# Reading a nanobody interface with Hsp15

The target, ribosome-associated heat shock protein Hsp15 from Alphaproteobacteria: MSDGGPSLRVDKWLWQARFFKSRTLAGKFVQTGKLHMDGETVTKAHHLVRPGDVLTFPQGPHMRVIQILALGTRRGPAPEARTLYEDLAPPQPKAKPGDNPDLPAPVALRERGSGRPTKTQRRALDKLREWD

The starting nanobody (VHH): EVQLVESGGGLVQPGGSLTLSCAASGFPIIGFIMAWYRQAPGKKRELVAGITGIGVTKYMDSVKGRFTISRDNAKNSVYLQMNSLRAEDTAVYYCATKHSENGIDTVVWGQGTLVTVSS

Structure prediction before any mutation:
């Protein structure tokens, strides 16, 4: 349950941010289990997201690492959509990351973002004690 | 095949320093939470430090201020800088992450690297 601030379904947000051409495609993608939020798999299209959350997912030959900046109110043109997020791992030239072609080559983390922990990231770190 | 391989362990005197490395293969680590655990003889494995995909960190209380976890996504690696080592830090250190396959998360562990802190 969201306990602070506004939230939005992840399928709708992905569509508004123009990562998918339709909300249906975004929802189907989430259900494949290839989307992670702060290191945890998200499989429900209606899973709620909020500003500060970090999404990781493959898109074509690239792995996208996206921090949500705003939820938006509509699916606007591309310049507006780009204001909704920060791309923490901008696409790099293709490399050969082994046998799995849907896993892009590793890229260096950018310096930015190191001072902006969210409740979701803190919760994910707290759950590390439960790994076994 | 998804693998994590630790290295950099060894024998060191109290007050000394070591840098542990964890090389990941079979998946890019970008965006994944990565962690170091340790297991001393006769003890349960315990979390030492974790780092999120954007660099937010957490440490167990006894190592805070002495250990630093970091990541280098271009080298597909995670590091643990250990300073001011104490006898109580003697343990096998393991690198770990959650990896998703077919929508199911599984914790992947490395083989471990031994750190011995002794006079």
């Amino acid at each position: 349950m969201s306990d602070g601030g506004p939230s939005l379904r992840v399928d709708k947000w992905l569509w508004q941010a123009r990562f998918f051409k339709s909300r249906t495609l975004a929802g189907k993608f989430v259900q494949t289990g290839k989307l992670h939020m702060d290191g945890e798999t998200v499989t429900k299209a209606h899973h709620l997201v909020r500003p500060g959350d970090v999404l990781t997912f493959p898109q074509g030959p690239h792995m996208r690492v996206i921090q949500i900046l705003a939820l938006g109110t509509r699916r606007g043109p591309a310049p507006e959509a780009r204001t909704l997020y920060e791309d923490l791992a901008p696409p790099q030239p293709k490399a050969k990351p082994g046998d799995n072609p849907d896993l892009p080559a590793p890229v260096a983390l950018r310096e930015r973002g190191s001072g902006r922990p969210t409740k979701t990231q803190r919760r994910a770190l707290d759950k590390l004690r439960e790994w076994d | 095949e998804v693998q994590l391989v630790e290295s950099g362990g060894g024998l060191v005197q109290p007050g000394g320093s070591l840098t542990l490395s964890c090389a990941a293969s079979g998946f890019p680590i970008i965006g994944f939470i990565m962690a170091w655990y340790r297991q001393a003889p006769g003890k349960k494995r315990e979390l030492v430090a974790g780092i999120t995909g954007i660099g937010v960190t957490k440490y167990m209380d006894s190592v805070k201020g002495r250990f630093t976890i970091s990541r280098d996504n271009a080298k597909n690696s995670v590091y643990l800088q250990m300073n001011s080592l104490r006898a109580e830090d003697t343990a096998v250190y393991y690198c770990a992450t959650k990896h998703s396959e077919n929508g199911i998360d599984t914790v992947v562990w490395g083989q471990g690297t031994l750190v011995t802190v002794s006079s």

The site has two parts. A target helix presents Gln121, Leu125, Asp126, Leu128 and Trp131 to the nanobody's CDR loops and framework. Neighbouring target strands and loops supply His36, Glu40, Thr41, Val54 and Leu88.

Numbering is sequential along each chain and follows no antibody scheme. Every structure and binding outcome here is computed, not measured. Each step mutates the baseline, meaning the best design so far.

## 1. I33F

Here I33F is examined, and predicted binding is diminished. Binder Ile33, in CDR1, lies against target Ala124, Leu125, Leu128 and Trp131. The variant cannot be placed reliably, but a rigid ring is plausibly too bulky for this hydrophobic patch. Ile33 stays.

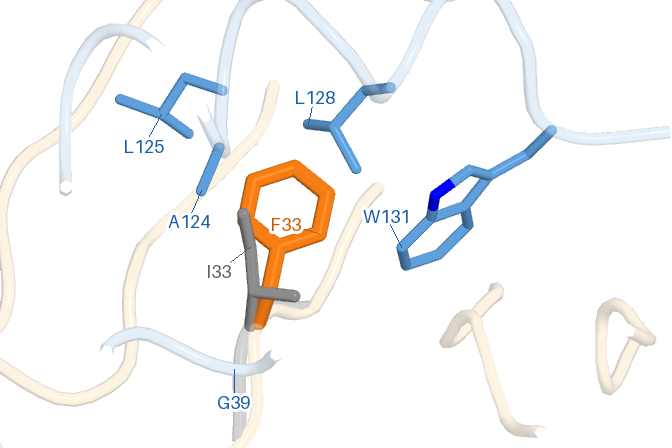
I33F laid onto the baseline pose, with the old side chain gray, the new one orange, and target residues, including Leu128 and Trp131, blue. The close-ups each come from a single predicted structure, whose polar contacts are dashed; the text goes by what most predictions agree on, which may be fewer bonds.

## 2. I54V

Variant I54V shows a loss in predicted affinity. In CDR2, binder Ile54 touches target Val54, Leu88 and Gln121. Valine is one carbon smaller and may fill that space less well in this design, though its pose is uncertain. The baseline stands.

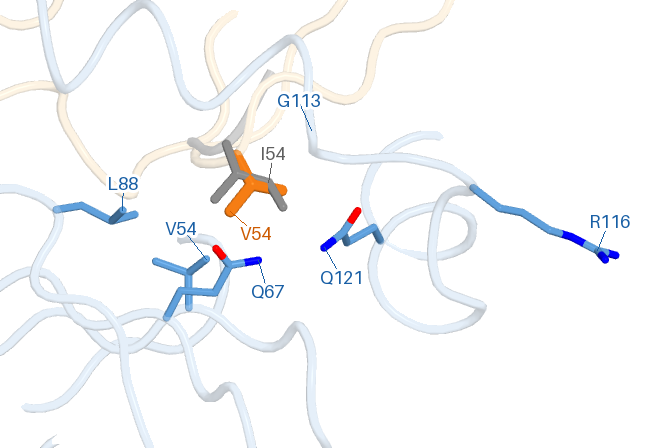
I54V among target Val54, Leu88 and Gln121.

## 3. D105Y

The D105Y mutation compromises modelled affinity. Binder Asp105, in CDR3, hydrogen-bonds to both the backbone and side chain of target Thr41. No dependable pose emerges with tyrosine, which is probably too long to reproduce these bonds. It is discarded.

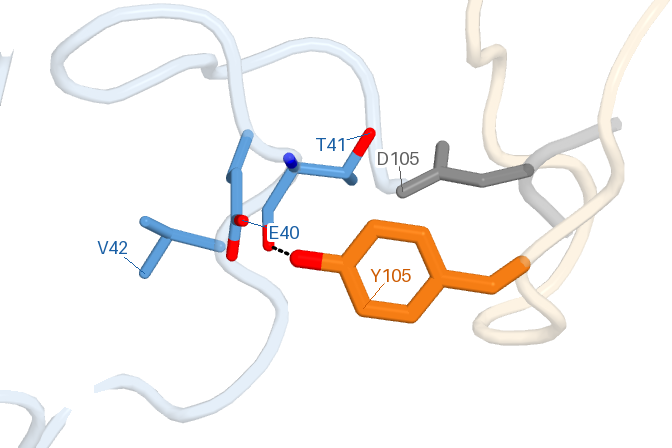
D105Y beside target Glu40, Thr41 and Val42.

## 4. K58W

The K58W variant, set against the baseline, is predicted to be a weaker binder. Binder Lys58, in CDR2, rests on target Leu125 and forms a salt bridge with Asp126, despite the like charge of Arg129 nearby. Tryptophan's placement is unresolved, but it cannot form that bridge. Lys58 remains.

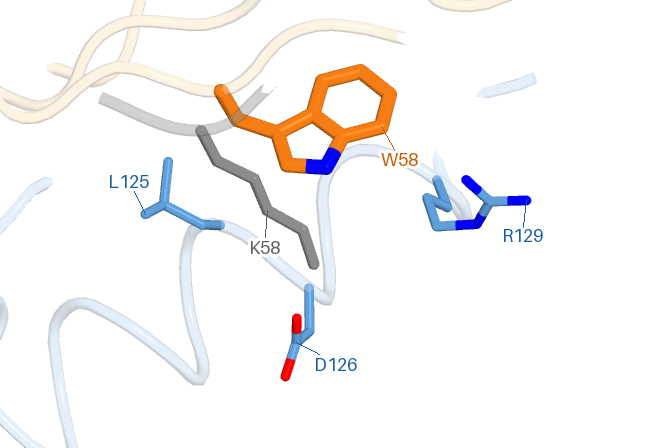
K58W near target Leu125, Asp126 and Arg129.

## 5. V107Y

With V107Y, predicted binding weakens. Binder Val107, in CDR3, sits against target Trp131. The model cannot settle on a pose for the variant, so crowding by the larger, more polar tyrosine is only an inference. Valine is retained.

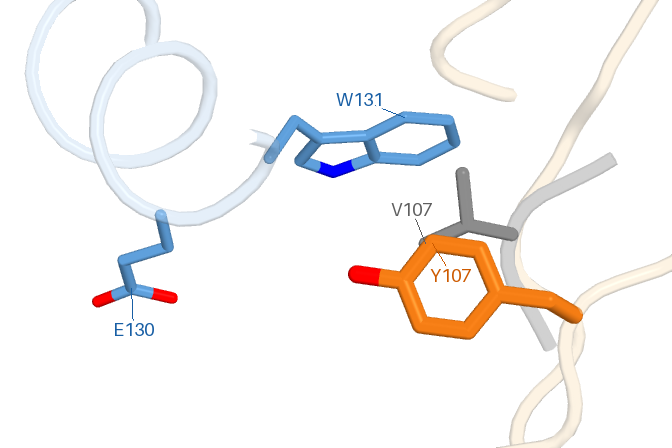
V107Y beside target Glu130 and Trp131.

## 6. F27Y

In the F27Y variant, computed recognition of the target is about equal to the baseline's. Binder Phe27, in CDR1, has no lasting target contact, so an added hydroxyl may matter little. The variant's pose is uncertain, and Phe27 stays.

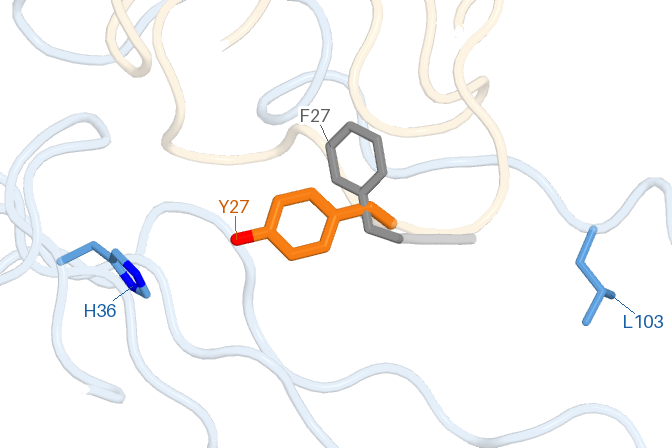
F27Y with target His36 and Leu103.

## 7. K58F

This step examines K58F, which diminishes predicted binding and leaves no reliable pose. Phenylalanine could in principle cover target Leu125 as binder Lys58 does, but it cannot pair with target Asp126. Both aromatic replacements fare worse, suggesting that lysine's charge or flexibility matters. The baseline is unchanged.

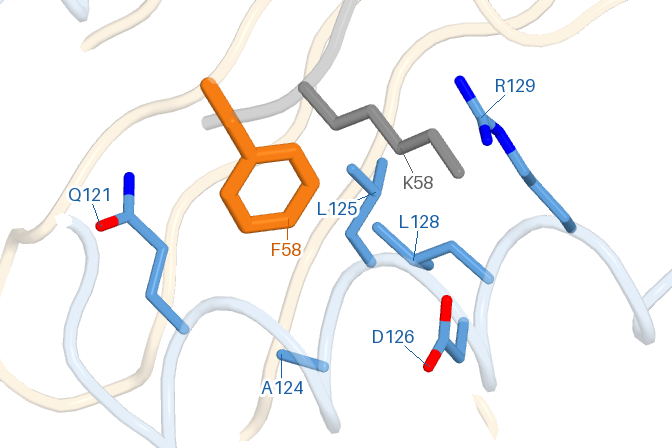
K58F near target Leu125, Asp126 and Arg129.

## 8. D105N

Variant D105N brings a gain in predicted affinity. Binder Asn105 keeps both hydrogen bonds to target Thr41 and now also packs against Glu40 and Thr41. Removing a negative charge beside target Glu40 may ease repulsion in this setting.

The pose also shifts. Binder Phe32, Ile33 and Lys98 gain contacts with target Gly39, Asp38 and Glu40, respectively, while binder Ile30 leaves target Ala89. D105N enters the baseline.

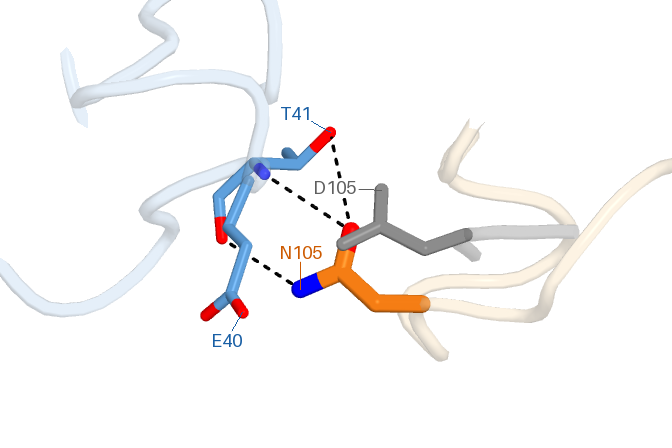
D105N beside target Glu40 and Thr41.

## 9. A35I/I54S/K98I/S100L

Together, A35I/I54S/K98I/S100L severely compromise predicted affinity. In the baseline, binder Ala35 in CDR1 touches target Leu128, and binder Ile54 meets the patch around target Leu88. In CDR3, Lys98 lies on target Trp131 and forms a salt bridge with Glu40, while binder Ser100 touches target Thr41.

The mutations enlarge two small residues, shrink a hydrophobic one and remove a charge. With no trustworthy pose and four changes at once, none can be singled out. All are dropped.

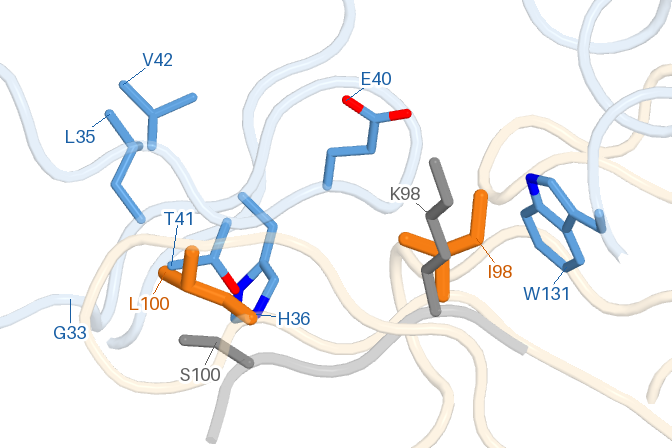
K98I and S100L laid onto the baseline pose, near target His36, Glu40, Thr41 and Trp131.

## 10. G103N

Set against the baseline, G103N is predicted to be a stronger binder. Binder Gly103, in CDR3, makes no persistent contact, whereas asparagine reaches target Thr43. A small polar side chain may suit this polar edge of the site, or restrain the loop. Binder Phe32 loses its contact with target Gly39. The baseline now carries G103N/D105N.

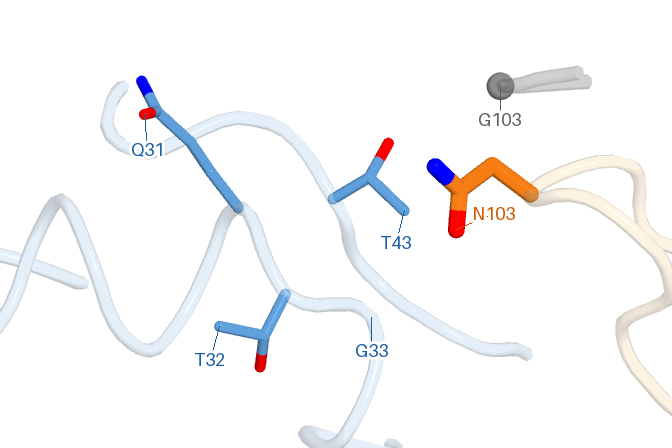
G103N near target Thr32, Gly33 and Thr43.

## 11. N105D

With N105D, modelled binding weakens. Binder Asp105 hydrogen-bonds to target Thr41 but lacks asparagine's packing against Glu40 and Thr41. Binder Ile54, Lys98 and Ser100 also lose packing against target Leu88, Glu40 and Thr41, respectively. This mirrors step 8, and Asn105 is kept.

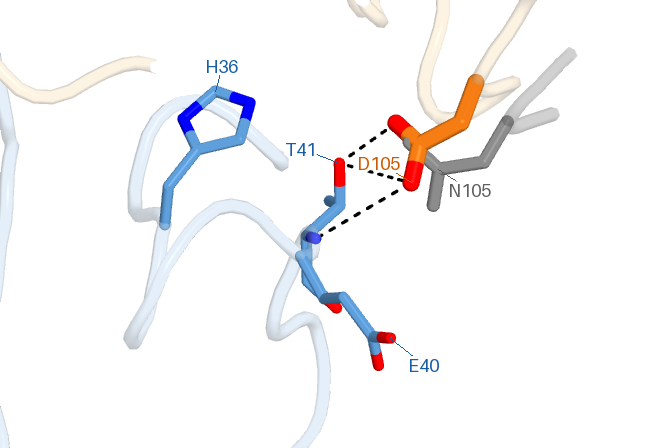
N105D with target His36, Glu40 and Thr41.

## 12. I54V

In the I54V variant, predicted recognition roughly matches the baseline's. Binder Val54 keeps isoleucine's contacts with target Leu88 and Gln121 but gives up target Val54 and Arg112. Meanwhile, binder Phe32 regains target Gly39. The same mutation is unfavourable in step 2, so its cost appears to depend on the surrounding sequence. It is not adopted here.

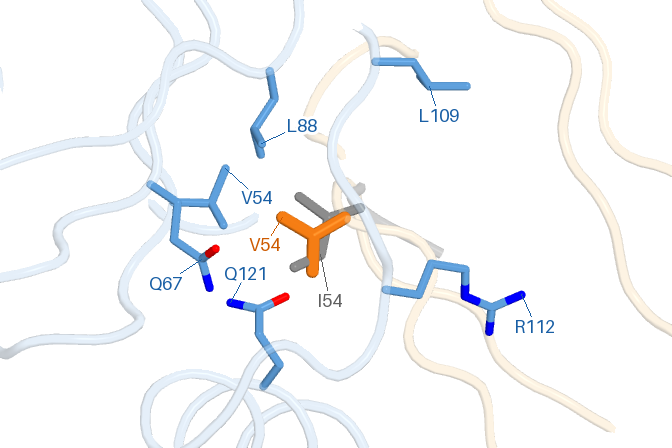
I54V among target Val54, Leu88, Arg112 and Gln121.

## 13. G31N

Here G31N is examined, and predicted binding is greatly diminished. Binder Gly31, in CDR1, just grazes target His36, Gly39 and Thr56. The variant has no well-defined pose. There may be no room for a side chain, or the loop may need glycine's backbone freedom. Gly31 stays.

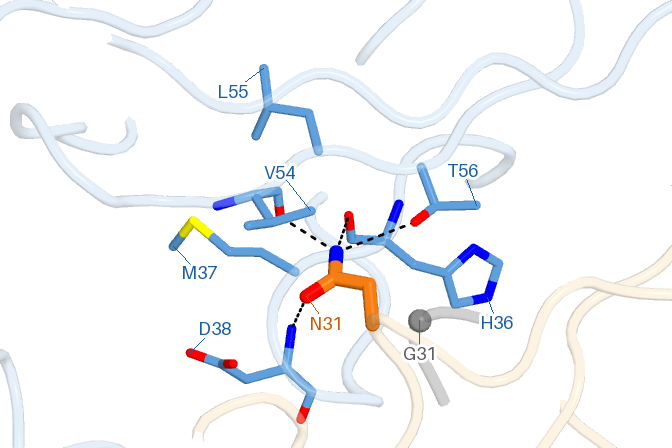
G31N near target His36, Asp38 and Thr56.

## 14. G53A

Variant G53A shows essentially no change in computed affinity. In CDR2, binder Gly53 brushes target Leu109 and Gln121, while alanine brushes target Val54. Trading such marginal contacts seems to matter little, and the baseline stands.

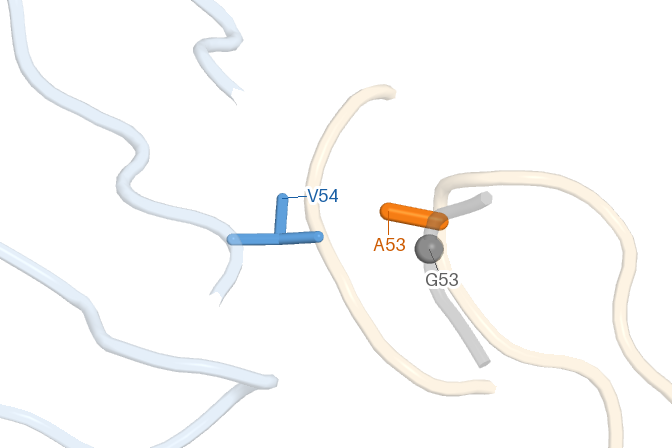
G53A beside target Val54.

## 15. F32K/G53A/I54V/N105D

The F32K/G53A/I54V/N105D combination greatly boosts predicted affinity. In CDR1, binder Phe32 touches target His36, whereas Lys32 has no stable partner. Binder Ala53 now packs against target Val54. Binder Val54 keeps target Leu88 and Gln121, exchanging target Val54 and Arg112 for Gln67.

Binder Asp105 loses target Glu40 but hydrogen-bonds to both backbone and side chain of Thr41. Binder Ser100 switches from packing against that threonine to hydrogen-bonding with it. Binder Val56 and Asn103 lose target Leu125 and Thr43, respectively.

Alone on this baseline, G53A and I54V are neutral and N105D is unfavourable. F32K is never tested alone, so the gain could reflect lysine, cooperation among the mutations, or both. The contacts do not explain its size. All four are carried forward.

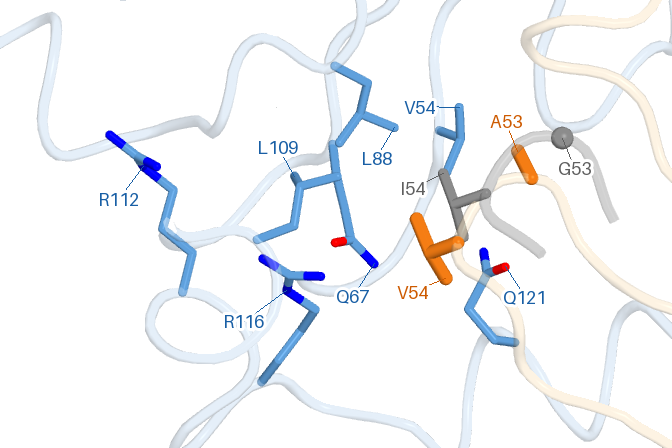
I54V and G53A among target Val54, Gln67, Leu88 and Gln121.

## The resulting design

The best design carries F32K/G53A/I54V/G103N, with binder position 105 back at its original aspartate. It is predicted to bind far better than the start, and its interface is modelled with moderate confidence.

Its sequence: EVQLVESGGGLVQPGGSLTLSCAASGFPIIGKIMAWYRQAPGKKRELVAGITAVGVTKYMDSVKGRFTISRDNAKNSVYLQMNSLRAEDTAVYYCATKHSENNIDTVVWGQGTLVTVSS

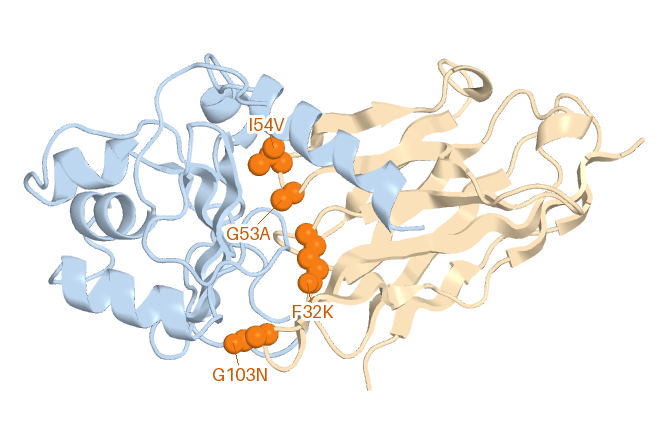
The final complex, with the target pale blue, the binder pale orange, and side chains that differ from the start as orange spheres.

## What this target wants

The predictions favour a hydrophobic face against target Leu128 and Trp131, built from binder Ile33, Ala35, Tyr37, Leu47, Ala96 and Val107. Around it, binder Arg45, Lys58 and Lys98 pair with target Asp132, Asp126 and Glu40, respectively.

Target Thr41 is best served by short hydrogen-bonding side chains: binder Ser100 and, depending on context, asparagine or aspartate at 105. Asparagine is favoured over glycine at binder position 103. Compact binder Ala53 and Val54 cover target Val54 and Leu88, though they improve the prediction only as part of a set with binder Lys32 and Asp105.

The predictions argue against aromatic bulk at binder positions 33, 58, 105 and 107, and favour leaving glycine at 31.